The chemical problem at this site was how to grip an exposed strand edge, where open backbone groups and greasy side chains sat among polar glutamines. The target was HypA, a hydrogenase/urease nickel incorporation protein from Thiomicrospira microaerophila, and the binder was a 77-residue minibinder.

Target sequence: MHEYSVVQALVDQCADYLQQHQARQIDKLVVQIGELSGVEPALFARAFDTFKLSEPGCADAELVLQIQPIILQCDDCGYQGEAKPHDYRCPKCQSGAVRITAGEDLLLMQLEMR

Starting binder: PRRRILLLPVENLPGDAESRAVAVRDGDNIGLRFDSGSEQSFDPFRYDLSDLEIGQTYDVRLVEFNGVPAVIVLLPQ

The predicted pose of the binder on its target:
């Protein structure tokens, strides 16, 4: 399952940060999931709850998910804001000259450790 | 002791080794200005920057994860 490989990479990354900061455990992670990332948040959270038990520094970690909407930048009128998943025209001027500037990634944004 | 870090991806590392940065206003963005004078800018539509205070200096570390460079910001307690 795609979510399992993403979670395994995240847990490995967390272990590296614990070592680098000479910390014993992660209390909290904040993870941003883009609407176009291909990651289903509920499946990701369930996978994380399972995988964290295999890593001693992550076993008690709280996962906080932030869902990042699709953000467009309009090259014609300068609009920047949310887009609908299947309508990539500028909502202000209806131009097709738009770029997606957020919503495509899964990012570890913050860690709290001790 | 409790430690909180913020991880901000960048396109290019700002220099060789940077250990301090000040949060600055950069139009609608928030920037990190490093001791070298270089600056990285971050879009609040893309990242949650609410823990950064303009004018505050932070300890920072430059890292790479899966080929993606990032700035780690040590947040005060």

Every structure and effect on binding here was a computational prediction, not a measurement. The binder's first strand paired with the target's backbone at Met109, Leu111 and Met113, a loop reached the neighbouring strands, and its fifth strand lay against a target helix. Each mutant was compared with the template, meaning the best design up to then.

## R3W

Binder Arg3 hydrogen-bonded to the backbone of target His21 and paired, backbone to backbone, with Met113. Against the template, R3W lost on predicted binding. Tryptophan kept the pairing and lay against His21, Ala23, Met113 and Arg114, but that packing apparently did not make up for arginine's polar contact.

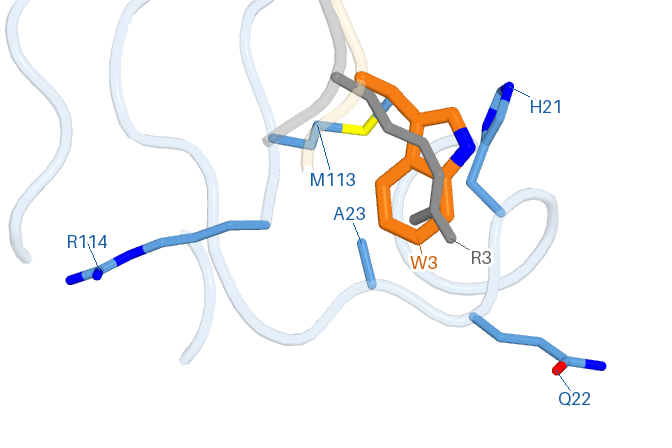
R3W near target His21, Ala23, Met113 and Arg114, with the old side chain gray, the new one orange and target residues blue. Here and below, any dashes link polar atoms that lie close in one sampled model; the discussion ignores those that don't recur across predictions.

## F45I

Binder Phe45, in the loop, rested on target Ile71 and Gln80, and its backbone hydrogen-bonded to Gln68. The predicted verdict on F45I was neutral. Isoleucine only grazed Gln80 and gave up the other contacts, so the contacts did not explain the tie.

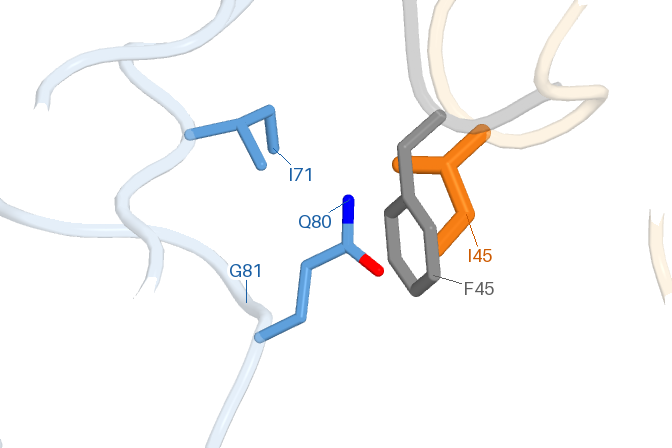
F45I beside target Ile71, Gln80 and Gly81.

## L8I

Binder Leu8, on the first strand, only brushed target Met109. L8I seemed not to matter for modelled binding. Isoleucine made no lasting target contact, and this side chain probably had little to contribute.

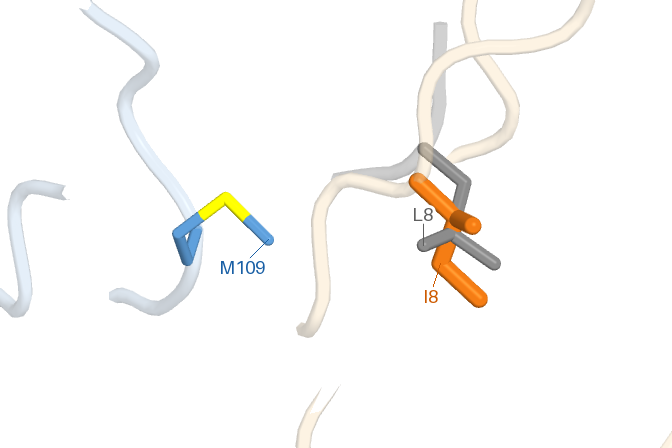
L8I beside target Met109.

## R3N

This substitution put asparagine in place of binder Arg3, the partner of target His21 and Met113. The mutant was expected to bind far less tightly than the template. No reliable pose emerged, so its contacts could not be read. Asparagine may have been too short to reach His21, and it lacked arginine's charge.

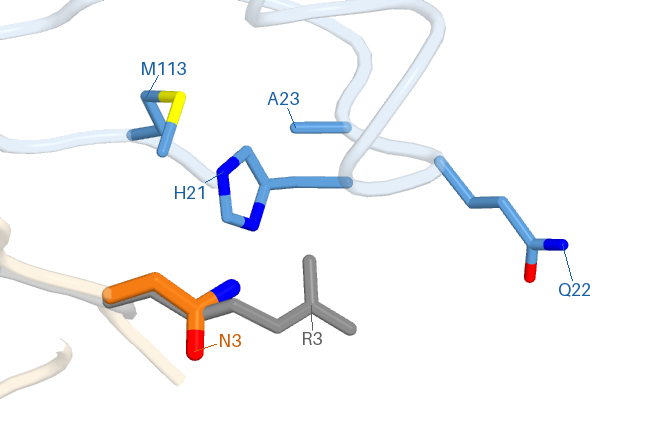
R3N with target His21, Gln22, Ala23 and Met113.

## R3F

Phenylalanine next replaced binder Arg3 and its link to the target's His21 backbone. R3F was predicted to bind more weakly than the template. The ring packed against His21, Ala23 and Met113 and the strand stayed paired, but the His21 hydrogen bond was gone. Together, the mutants here suggested a preference for a long, positively charged donor.

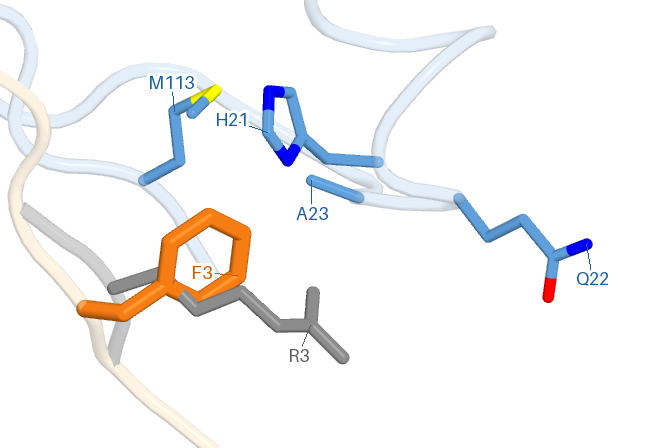
R3F near target His21, Ala23 and Met113.

## R46K

Binder Arg46 formed a salt bridge with target Asp105, leaned on Ala102 and hydrogen-bonded through its backbone to Gln32. R46K came out even in the prediction. Lysine preserved these interactions, presumably because it too carried a positive charge on a flexible chain.

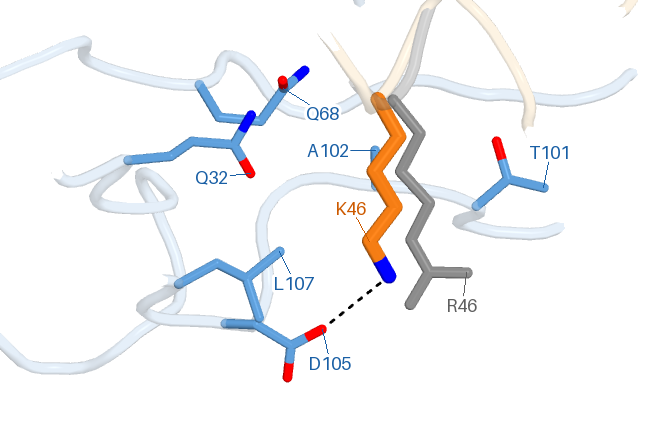
R46K among target Gln32, Ala102 and Asp105.

## D51N

Binder Asp51, another loop residue, hydrogen-bonded to target Gln110. D51N seemed to hurt modelled binding. Asparagine hardly reached Gln110, and binder Phe45 lost its backbone bond to target Gln68. A neutral amide is a weaker acceptor than a carboxylate, which may have mattered, although L8I had lost the Gln110 bond without penalty.

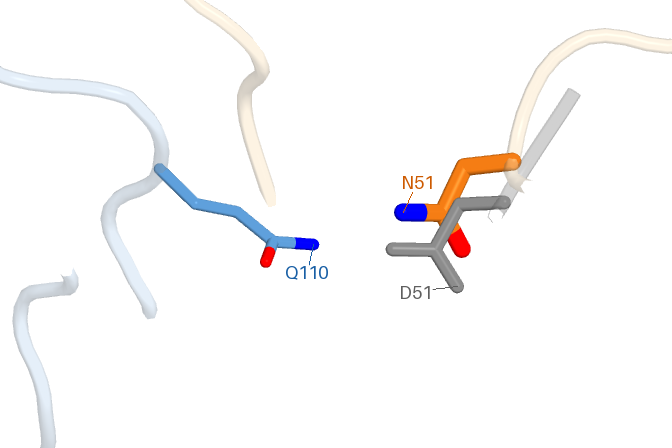
D51N beside target Gln110.

## V63E

Binder Val63, on the fifth strand, made only glancing contact with Tyr17 of the target helix. The V63E mutant was predicted to bind more tightly, and it became the template. Glutamate lightly touched Tyr17, Gln20 and His21, while binder Arg3 gained packing against His21. A longer, polar side chain plausibly suited this polar helix face, though such faint contacts left the cause uncertain.

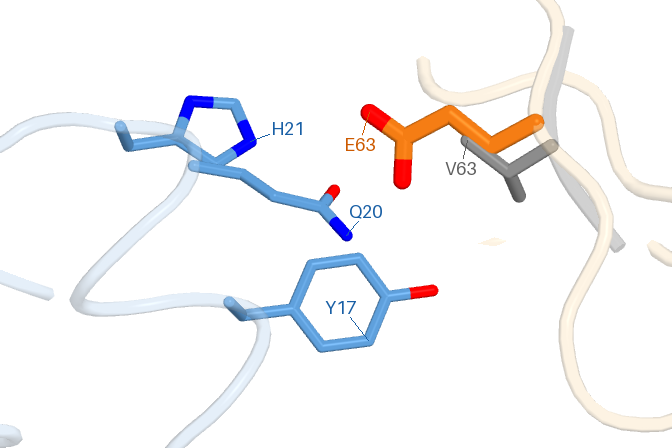
V63E facing target Tyr17, Gln20 and His21.

## F45L

With Glu63 in place, binder Phe45 still sat on target Ile71 and Gln80, with a backbone bond to Gln68. F45L won on predicted binding, making V63E/F45L the template. Leucine kept these contacts, which isoleucine had not, perhaps because it branches farther from the backbone, as phenylalanine does.

Elsewhere, binder Phe65 gained packing on target Leu108 and binder Asn66 on Gln13, while binder Leu7 and Ile72 left Tyr17. The gain may therefore have come from the whole interface settling differently.

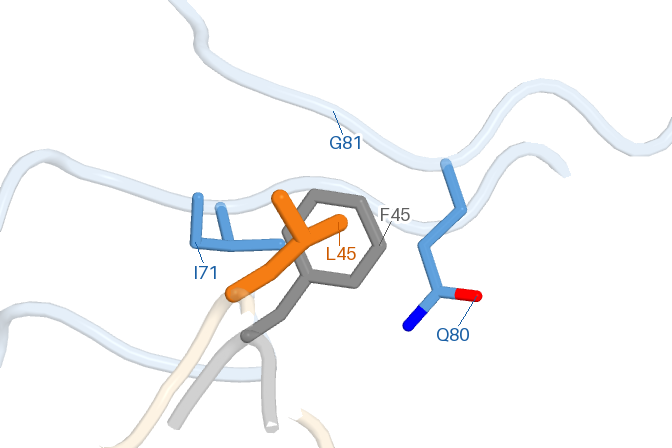
F45L beside target Ile71, Gln80 and Gly81.

## I5Y

Binder Ile5, on the pairing strand, nestled against target Tyr17, Leu111 and Met113. The computed verdict on I5Y was a loss. Tyrosine held the backbone bond to Leu111 but packed only on Met113. Its ring was probably too bulky for the space between the target's helix and strand.

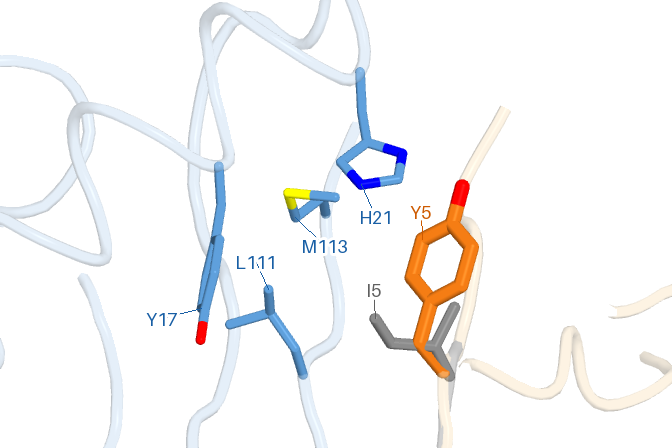
I5Y among target Tyr17, His21, Leu111 and Met113.

## R2P

In this template, binder Arg2 lay against target Arg114, bringing like charges together. R2P seemed to leave predicted binding unchanged. Proline just skimmed Met113 and Arg114. Relief of the repulsion may have offset the lost packing, or this terminal position may simply have mattered little.

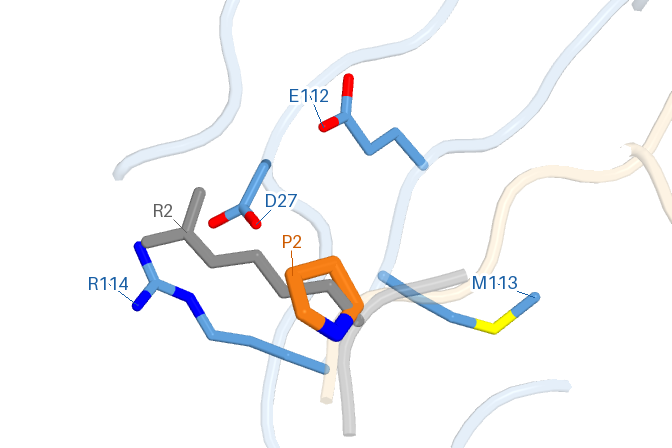
R2P near target Glu112, Met113 and Arg114.

## R2Y

Tyrosine was then tried in place of binder Arg2, the neighbour of target Arg114. The mutant was expected to bind about as well as the template. Tyrosine packed on target Glu112 and hydrogen-bonded to it. Ties with such different side chains pointed to a tolerant position.

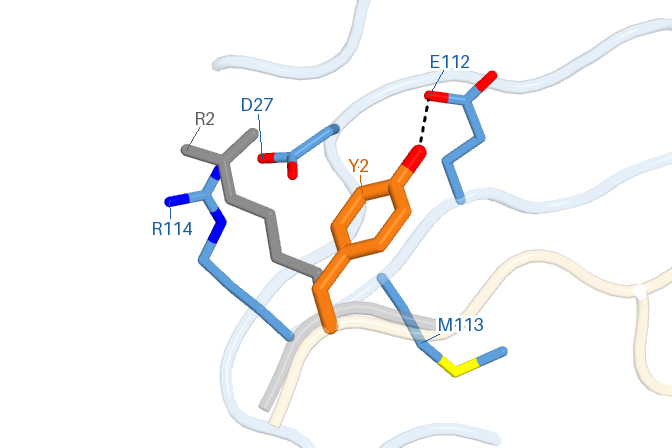
R2Y near target Glu112, Met113 and Arg114.

## F65Y

Binder Phe65, on the fifth strand, covered target Gln13, Tyr17 and Leu108. F65Y tied with the template on computed binding. Tyrosine hydrogen-bonded to Asp16 and the Gln13 backbone but no longer packed on Tyr17 or Leu108, and binder Arg3 lost its bond to target His21. The polar gains apparently just balanced the losses.

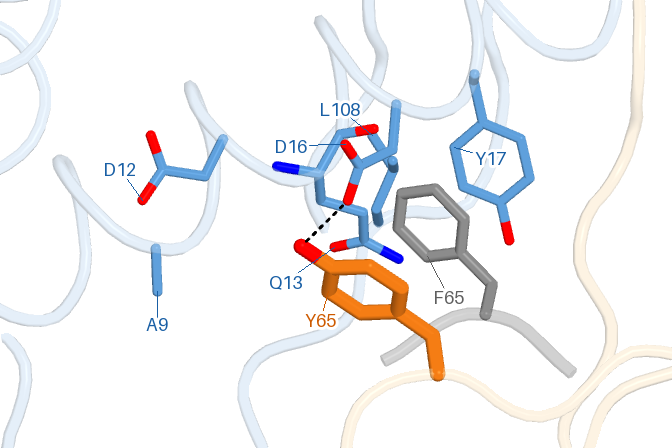
F65Y among target Gln13, Asp16, Tyr17 and Leu108.

## D48R

Binder Asp48, in the loop, hydrogen-bonded to target Gln66. The prediction for D48R was a large loss. Arginine scarcely met Gln66 or Met109. Binder Asp51 also lost its bond to target Gln110, and binder Leu6 came off Met109 and Gln110. The long side chain probably fitted poorly and unsettled its neighbours.

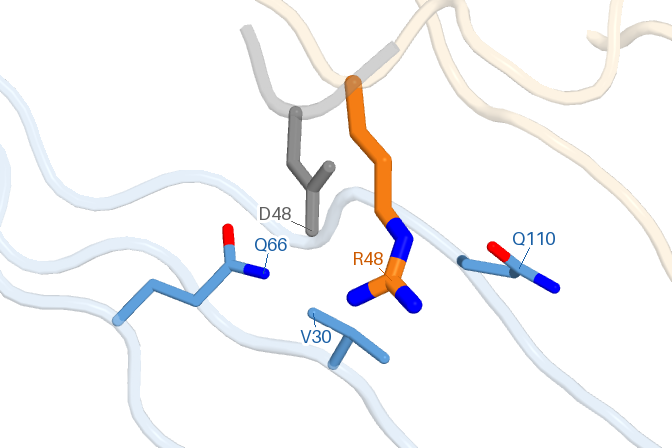
D48R near target Val30, Gln66 and Gln110.

## D48E

Glutamate offered the same charge as binder Asp48, the partner of target Gln66, with an extra methylene. D48E seemed to hurt modelled binding badly. The hydrogen bond disappeared, as did the packing of binder Leu6, Leu45 and Phe65 on target Met109, Ile71 and Leu108, respectively. Negative charge alone was not enough, so aspartate's short reach was likely what suited this spot.

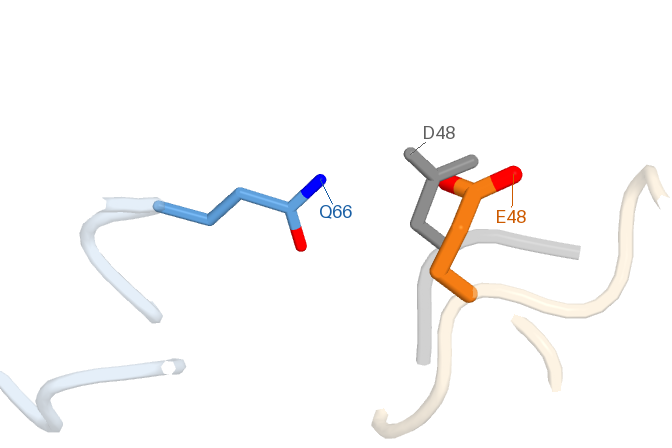
D48E beside target Gln66.

## N66I

Binder Asn66, in the loop after the fifth strand, packed on target Gln13 and hydrogen-bonded to it through the binder backbone. The N66I mutant was predicted to match the template in binding. Isoleucine lost that bond but packed on Leu10 and Gln13, which looked like an even trade.

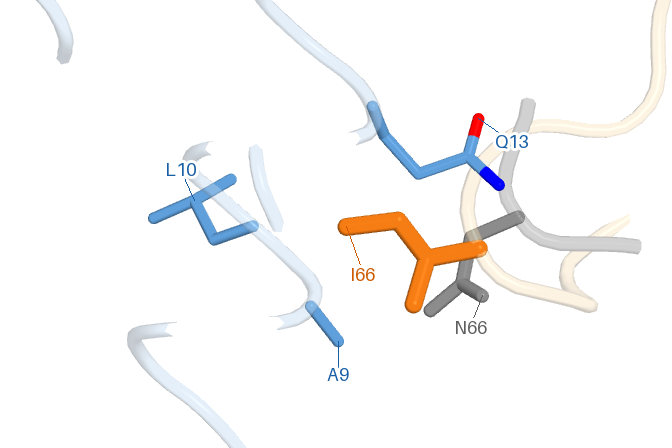
N66I beside target Ala9, Leu10 and Gln13.

## What the predictions favored

The best design overall was V63E/F45L, predicted with a confident interface and far better binding than the start. In its final model, binder Glu63 hydrogen-bonded to target His21, supporting the polar explanation for that gain.

Final binder: PRRRILLLPVENLPGDAESRAVAVRDGDNIGLRFDSGSEQSFDPLRYDLSDLEIGQTYDVRLEEFNGVPAVIVLLPQ

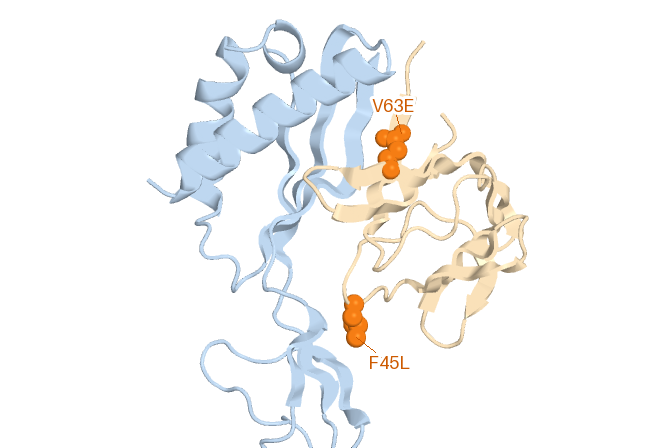
The whole final complex, with the target pale blue, the binder pale orange and the side chains that differ from the start as orange spheres.

The modelled interface rested on binder Arg3, Ile5 and Leu7 pairing with target Met113, Leu111 and Met109. The predictions favored arginine at binder position 3 and a compact hydrophobe at 5. Facing the target helix, they favored glutamate at 63 and accepted either phenylalanine or tyrosine at 65.

In the binder's loop, they favored leucine at 45 over target Ile71 and Gln80, and aspartates at 48 and 51 for target Gln66 and Gln110. Arginine or lysine served at 46, and positions 2, 8 and 66 tolerated what was tried.

The changes to avoid, by these predictions, were above all a longer side chain at binder position 48 or asparagine at 3, followed by aromatics at 3, tyrosine at 5 and asparagine at 51.